Engineer: The target is the phospholipid transport system transporter-binding protein from Gammaproteobacteria.

Target sequence: MKARWVPDGKRLRLEGELDFASVLPMRDELDRYLTASAGKQVILDLSGVTRINSVGLSLLLSAARTAQASNVQLQADGLPAGLMSMATVCGLDAWLETLSAATISTTEIPHAGH

Starting minibinder sequence: PLTEDEKEDILIIGIIKTAVKMIKAGSYTKEEIISTLRKMAEKAGIINDFVRFVIDEFEKILDNKKFAEEIKNN

Predicted starting complex, target first:
């Protein structure tokens, strides 16, 4: 099954499998969704993903950049263990945990006192 | 032997790791970082639309000081 985004309220669920050939149209659709969601919360739901590779981490980086630029409160949910392992190898584990921490406000990072 | 998808996956992970390491070091210009990433792709001989997308994403990240600082500080 080719990957698709399934919106449900503030959640945007990834269904199917991403591959190197299909990821770019999926990223374009996500970009449009986030830029249309200014001032809102969006929860990216990855719980339906059974296999993850560098495509997933690349998409999360792109989504987080777009959300921050568009004033969207982005949260990631259902992060597969393989994605967390990959993030650790890349030095992004702490960053990714801030995205998954179920905080509502993207302006209130755990380091708010600096 | 590694499949073509596995080779690309290893390259992309390496690109992300290198970019993040250089961002966190704080001693590299945007141009130095992006040049390094492009040379990694050229040396690997894997240059396609997705590899370009990943490098372009880091170029956009480096143009966005606020987001780049989030990566650096976390």
């Amino acid at each position: 099954m080719k990957a698709r985004w399934v919106p449900d309220g503030k959640r945007l669920r990834l269904e199917g499998e991403l591959d190197f050939a299909s990821v770019l149209p999926m990223r374009d659709e996500l970009d449009r969704y986030l830029t249309a969601s200014a001032g809102k919360q969006v929860i990216l739901d990855l719980s339906g993903v059974t296999r993850i590779n560098s495509v997933g981490l690349s998409l999360l980086l792109s989504a987080a950049r777009t959300a921050q630029a568009s004033n969207v409160q982005l949260q990631a949910d259902g992060l597969p263990a393989g994605l967390m392992s990959m993030a650790t190898v890349c030095g992004l584990d702490a960053w990714l945990e801030t995205l998954s921490a179920a905080t509502i406000s993207t302006t209130e990072i755990p380091h708010a006192g600096h | 032997p590694l499949t073509e998808d596995e080779k690309e996956d290893i390259l992309i992970i390496g690109i992300i790791k290198t970019a993040v390491k250089m961002i966190k070091a704080g001693s590299y210009t945007k141009e130095e970082i992006i040049s390094t990433l492009r040379k990694m792709a050229e040396k690997a001989g894997i240059i396609n639309d997705f590899v370009r997308f990943v490098i372009d994403e880091f170029e956009k990240i480096l143009d966005n000081k606020k987001f780049a600082e989030e990566i650096k500080n976390n």

Analyst: All structures and binding effects here come from computation rather than measurement.

Engineer: What happens with p.Phe53His and p.Val54Ala in the binder? Phe53 lies against target Leu24, Arg27 and Ser62, while Val54 grazes target Ser58.

Analyst: Predicted binding is much weaker, and no reliable binding position emerges. Smaller, more polar histidine may cover the target's Leu24 poorly, though alanine could also contribute.

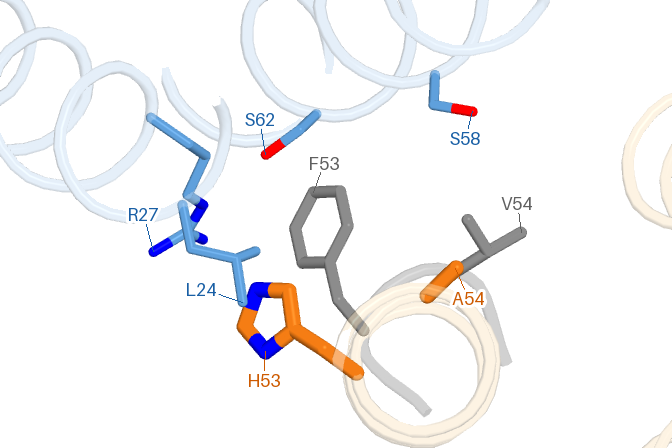
Substitutions p.Phe53His and p.Val54Ala overlaid on the parent's pose near target Leu24, Arg27, Ser58 and Ser62, with old side chains gray, new ones orange and target residues blue. Each close-up shows one of several predicted models, with close polar atoms joined by dashes; a bond that most other predictions lack is treated as absent in the text.

Engineer: And p.Asp5Asn, p.Glu57Ser and p.Lys60Asn? Asp5 touches target Phe20. Glu57 hydrogen-bonds to target Ser62 and forms a salt bridge with target Arg65. Lys60 sits near the target's like-charged Arg27 and Arg65.

Analyst: This variant is far inferior by the score. Asn5 and Asn60 still touch target Phe20 and Arg65 respectively, but Ser57 hardly reaches Ser62. Losing glutamate's hydrogen bond and salt bridge probably outweighs any relief from charge repulsion.

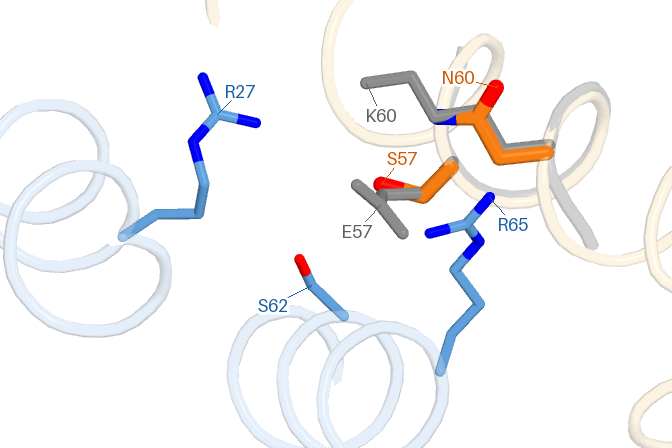
Substitutions p.Glu57Ser and p.Lys60Asn with target Arg27, Ser62 and Arg65.

Engineer: What about p.Lys24Glu, p.Glu57Tyr and p.Lys60Ile? Binder Lys24 hydrogen-bonds to the target's Gly91 backbone, while Glu57 and Lys60 both meet target Arg65.

Analyst: Predicted binding is considerably weaker, with no dependable placement of the binder. Glutamate cannot donate lysine's hydrogen bond, and tyrosine cannot form a salt bridge, so either loss could matter.

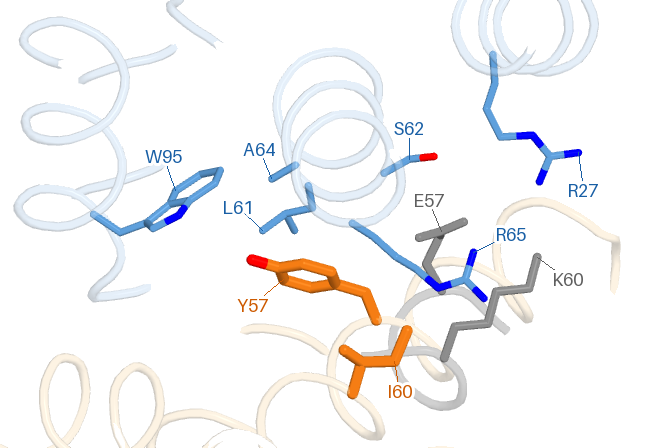
Substitutions p.Glu57Tyr and p.Lys60Ile with target Arg27, Leu61, Ser62 and Arg65.

Engineer: How do p.Ile13Leu, p.Glu57Asn and p.Lys66His fare? Ile13 contacts target Ser54 and Met86, Glu57 links target Ser62 and Arg65, and Lys66 rests against target Gln68.

Analyst: By the score, they are markedly inferior. Leu13 keeps its partners, but His66 only brushes Gln68, and Asn57 touches Ser62 with neither hydrogen bond nor salt bridge. The short, neutral amide is a plausible cause, although binder Asp5 and Phe50 also lose contacts.

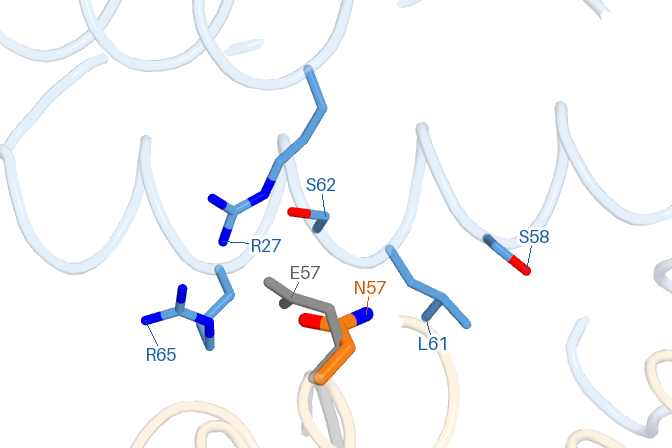
Substitution p.Glu57Asn with target Arg27, Ser62 and Arg65.

Engineer: Take p.Lys17Asn, p.Glu70Ser and p.Ile71Tyr. Lys17 lies along target Val89 and Cys90, Glu70 skims target Gln68 and Trp95, and Ile71 nestles against target Leu92 and Trp95.

Analyst: Predicted binding is far weaker. Asn17 hydrogen-bonds to the Val89 backbone, Ser70 grazes Trp95, and Tyr71 additionally reaches target Leu61. However, binder Phe67 loses Trp95 and binder Val20 loses target Gly91. The bulky tyrosine may displace its neighbors.

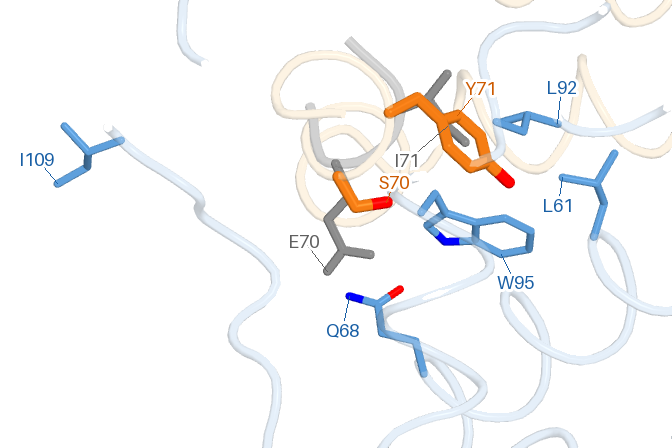
Substitutions p.Ile71Tyr and p.Glu70Ser with target Leu61, Gln68, Leu92 and Trp95.

Engineer: What do p.Phe50Asn and p.Glu69Asp do? Phe50 covers target Phe20, Val23, Val55 and Ser58, while Glu69 has no lasting target contact.

Analyst: The variant is superior by the score and becomes the parent sequence. Asn50 still touches target Phe20 and hydrogen-bonds to its backbone, while Asp69 has no steady partner. Binder Ile12 gains target Phe20, Phe53 gains target Ser58, and Glu57 gains target Leu61, though binder Ile61 loses Arg65. The small amide may let the helices settle closer, but its effect is not isolated.

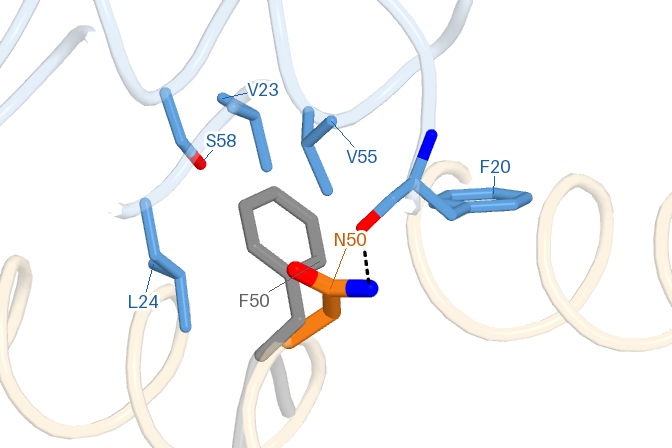
Substitution p.Phe50Asn with target Phe20, Val23, Val55 and Ser58.

Engineer: From that parent, what about p.Asp5Asn, p.Glu57Gln and p.Phe58Tyr? Asp5 touches target Phe20, Glu57 bonds with target Ser62 and Arg65, and Phe58 meets target Leu61.

Analyst: Predicted binding is much weaker, and the docking is uncertain. Glutamine keeps glutamate's length without its charge, suggesting that length alone is insufficient. Tyrosine's hydroxyl may also be unwelcome beside the hydrophobic Leu61.

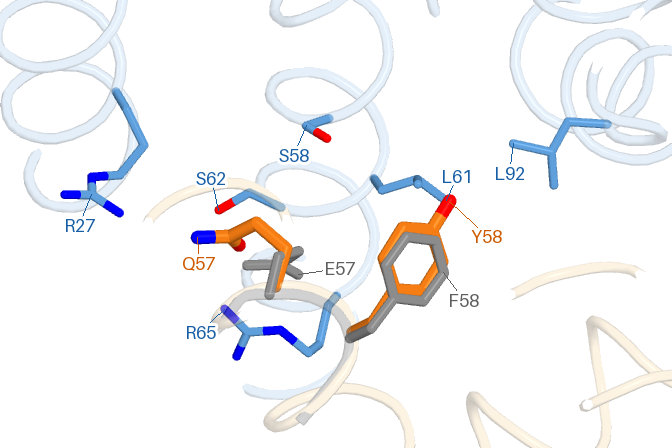
Substitutions p.Glu57Gln and p.Phe58Tyr overlaid on the parent's pose near target Leu61, Ser62 and Arg65.

Engineer: Consider p.Ile12Val, p.Lys17Pro and p.Phe53Tyr. Ile12 contacts target Phe20 and Ser54, Lys17 target Val89 and Cys90, and Phe53 target Leu24, Arg27, Ser58 and Ser62.

Analyst: That combination is inferior by the score, by a wide margin. Val12 loses Phe20, Pro17 loses Val89, and Tyr53 loses both serines. Proline lacks the backbone hydrogen a helix needs, so it may distort the first helix, whose Ile13 also loses target Met86.

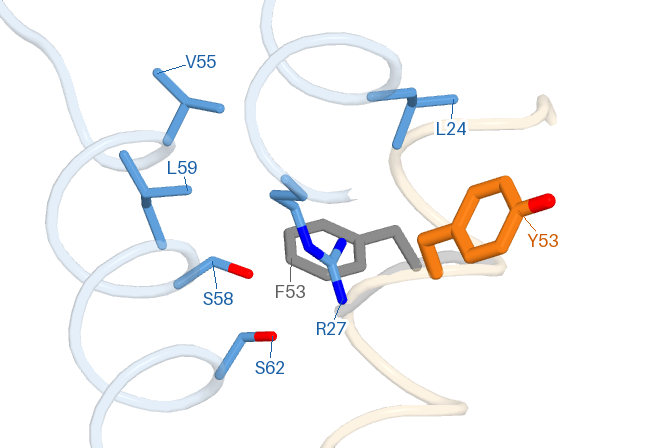
Substitution p.Phe53Tyr with target Leu24, Arg27, Ser58 and Ser62.

Engineer: And p.Glu8Asp with p.Lys66Glu? Glu8 leans on target Phe20, and Lys66 on target Gln68.

Analyst: Predicted binding is essentially unchanged, so the parent sequence stays. Asp8 retains Phe20. Glu66 gains a hydrogen bond to Gln68 while binder Glu70 loses its own, so the exchange probably cancels out.

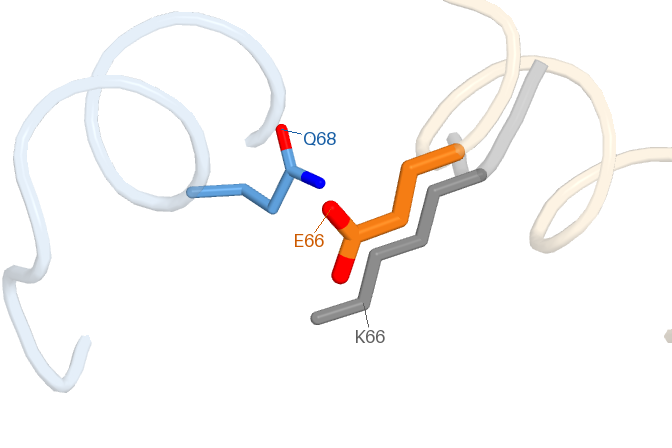
Substitution p.Lys66Glu with target Gln68.

Engineer: What comes of p.Asp5Ser, p.Ile16Phe and p.Lys60Leu? Asp5 touches target Phe20, Ile16 fits against target Leu57 and Cys90, and Lys60 is near target Arg27 and Arg65.

Analyst: The result is far inferior by the score. Ser5 scarcely touches Phe20, and Leu60 keeps Arg65 without the repulsion. Phe16 additionally reaches target Ser58, Leu61 and Leu92, yet binder Ile13 loses target Met86. The ring may be too large and wedge the surfaces apart.

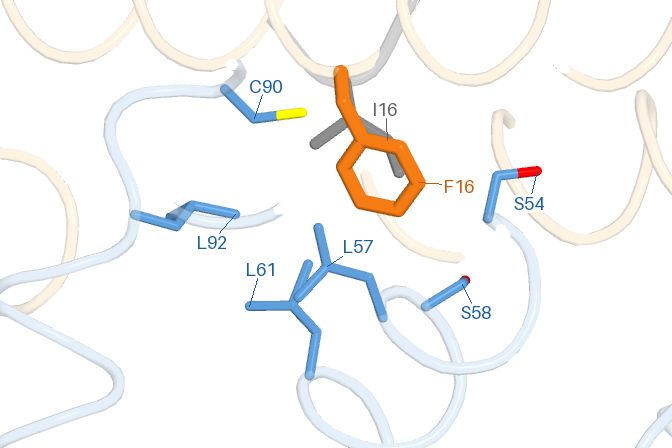
Substitution p.Ile16Phe with target Leu57, Ser58, Leu61, Cys90 and Leu92.

Engineer: How about p.Asn50Tyr, p.Phe53Met and p.Val54Ser? Asn50 bonds to the target's Phe20 backbone, Phe53 spans target Leu24, Arg27, Ser58 and Ser62, and Val54 skims target Val55 and Ser58.

Analyst: Predicted binding is weaker. Ser54 hydrogen-bonds to Ser58, and Met53 trades Ser62 for target Val23. Tyr50 touches Phe20 and Val55 but lacks the backbone bond. Like the original phenylalanine, this ring may suit the site less than asparagine does.

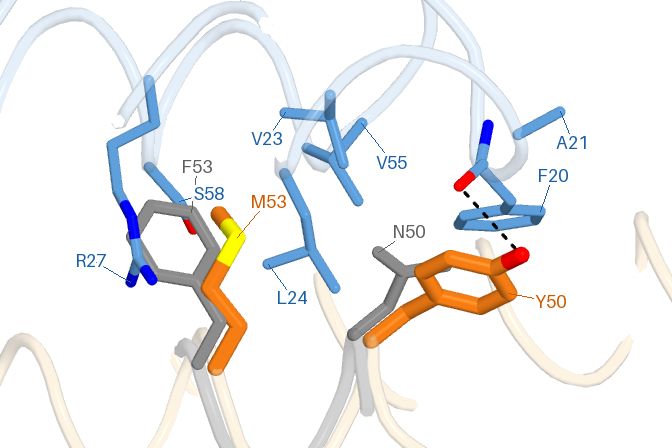
Substitutions p.Phe53Met and p.Asn50Tyr with target Phe20, Val23, Leu24, Arg27, Val55 and Ser58.

Engineer: What of p.Glu8Ile, p.Ile12Leu and p.Lys60Leu? Glu8 and Ile12 touch target Phe20, Ile12 also meets target Ser54, and Lys60 faces the target's Arg27 and Arg65.

Analyst: Predicted binding is stronger, making this the new parent sequence. Ile8 and Leu12 rest against Phe20, although Leu12 loses Ser54. Leu60 lies along Arg65. Nonpolar cover for the aromatic ring and less charge repulsion could both help. Since p.Lys60Leu also appears in a much inferior variant, it guarantees nothing alone.

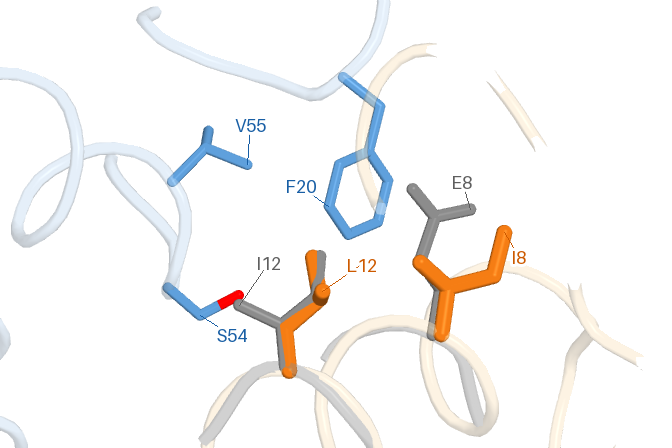
Substitutions p.Ile12Leu and p.Glu8Ile with target Phe20, Ser54 and Val55.

Engineer: On that parent, how do p.Asp9Phe, p.Glu57Tyr and p.Ile71Val perform? Asp9 touches target Phe20 and hydrogen-bonds to target Ser54's side chain and backbone. Glu57 holds target Ser62 and Arg65, and Ile71 contacts target Leu92 and Trp95.

Analyst: They are greatly inferior by the score, and no convincing complex forms in the prediction. Replacing both carboxylates with rings probably removes polar anchors on separate helices.

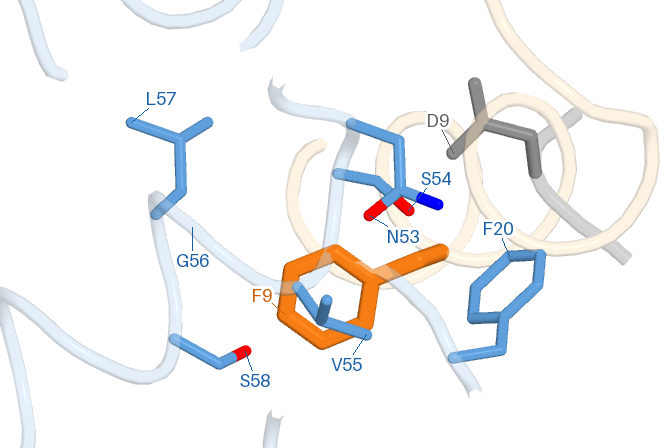
Substitution p.Asp9Phe overlaid on the parent's pose near target Phe20, Asn53 and Ser54.

Engineer: And p.Lys24Glu, p.Glu57Asp and p.Ile71Val? Lys24 bonds to the target's Gly91 backbone, Glu57 to target Ser62 and Arg65, and Ile71 lies against target Leu92 and Trp95.

Analyst: Here predicted binding is weaker. Asp57 forms salt bridges with target Arg27 and Arg65 but no hydrogen bond to Ser62, while Glu24 and Val71 only graze the target. Keeping the charge may explain why the drop is milder than with neutral replacements of Glu57, though the accompanying substitutions differ.

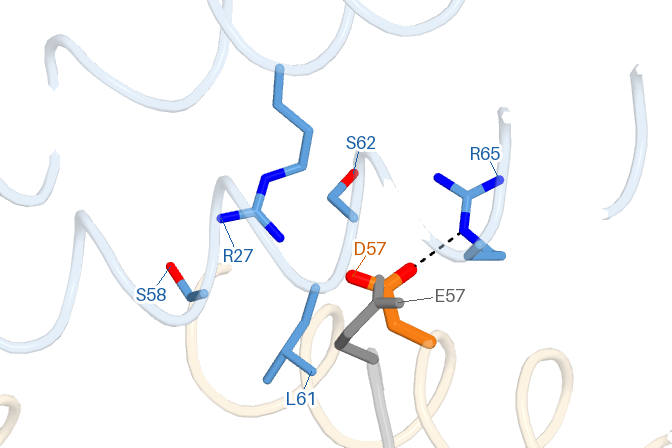
Substitution p.Glu57Asp with target Arg27, Ser62 and Arg65.

Engineer: What happens with p.Asp9Leu and p.Glu70Ile? Asp9 hydrogen-bonds to target Ser54, and Glu70 to target Gln68.

Analyst: By the score, the variant is inferior. Leu9 touches target Phe20 and Asn53, Ile70 just brushes target Trp95, and binder Lys66 and Phe67 lose Gln68. Neither new side chain can hydrogen-bond, which likely accounts for the decline.

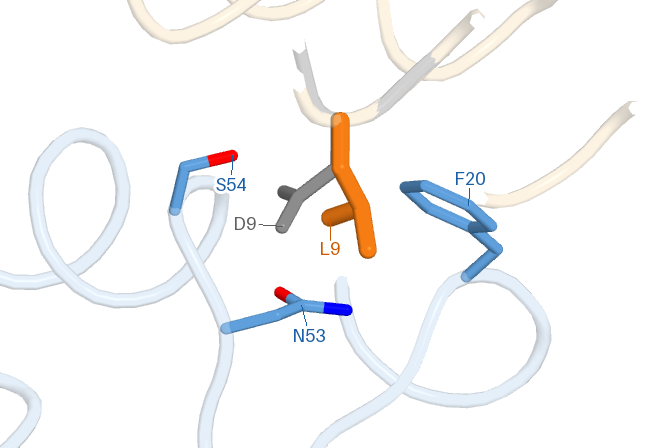
Substitution p.Asp9Leu with target Phe20, Asn53 and Ser54.

Engineer: What about p.Ile8Val, p.Ile16Leu and p.Phe58Asp? Ile8 contacts target Phe20, Ile16 target Cys90, and Phe58 target Leu61.

Analyst: Predicted binding is far weaker, with no trustworthy arrangement of the complex. Placing a charge against Leu61 is the likeliest problem, though the subtler substitutions may contribute.

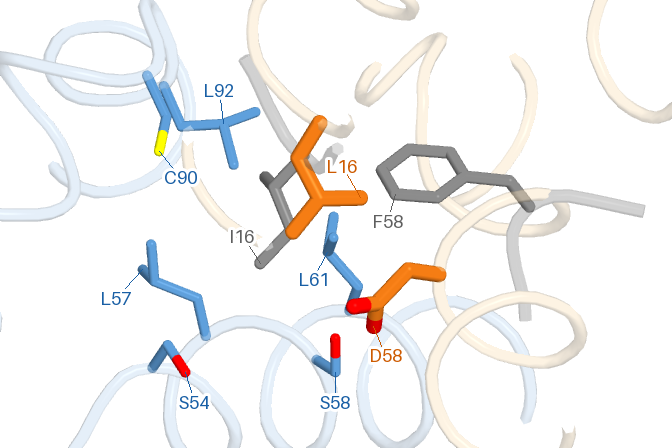
Substitutions p.Ile16Leu and p.Phe58Asp overlaid on the parent's pose near target Leu57, Leu61, Cys90 and Leu92.

Engineer: Which design is best overall?

Analyst: The one carrying p.Glu8Ile, p.Ile12Leu, p.Phe50Asn, p.Lys60Leu and p.Glu69Asp. Its predicted binding is far stronger than the starting design's, and its interface is confidently modelled.

Final sequence: PLTEDEKIDILLIGIIKTAVKMIKAGSYTKEEIISTLRKMAEKAGIINDNVRFVIDEFELILDNKKFADEIKNN

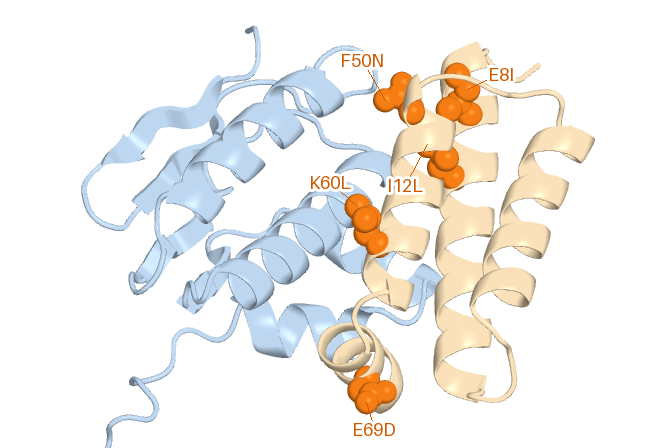
The whole final complex, with the target pale blue, the binder pale orange and side chains that differ from the start as orange spheres.

Engineer: So what does this target want from a binder?

Analyst: The predictions favor polar anchors among well-fitted hydrophobic side chains, although grouped substitutions leave each position's role an inference. The anchors are binder Asp9 at target Ser54, Asn50 at the target's Phe20 backbone, and Glu57 at target Ser62 and Arg65. Every variant replacing Glu57 is inferior by the score. Binder Lys24 supplies a donor for target Gly91, and Glu70 a polar partner for target Gln68.

For packing, they favor aliphatic binder residues 8 and 12 against target Phe20, Phe53 across target Leu24 and Arg27, and Phe58 beside target Leu61. They also favor isoleucine at binder position 16 by target Cys90 and at 71 by target Leu92 and Trp95, with uncharged Leu60 beside target Arg65.

They argue against removing the carboxylates at binder positions 9 and 57, or putting proline at 17, charge at 58, or rings at 16, 50 and 71, even where a ring touches more of the target.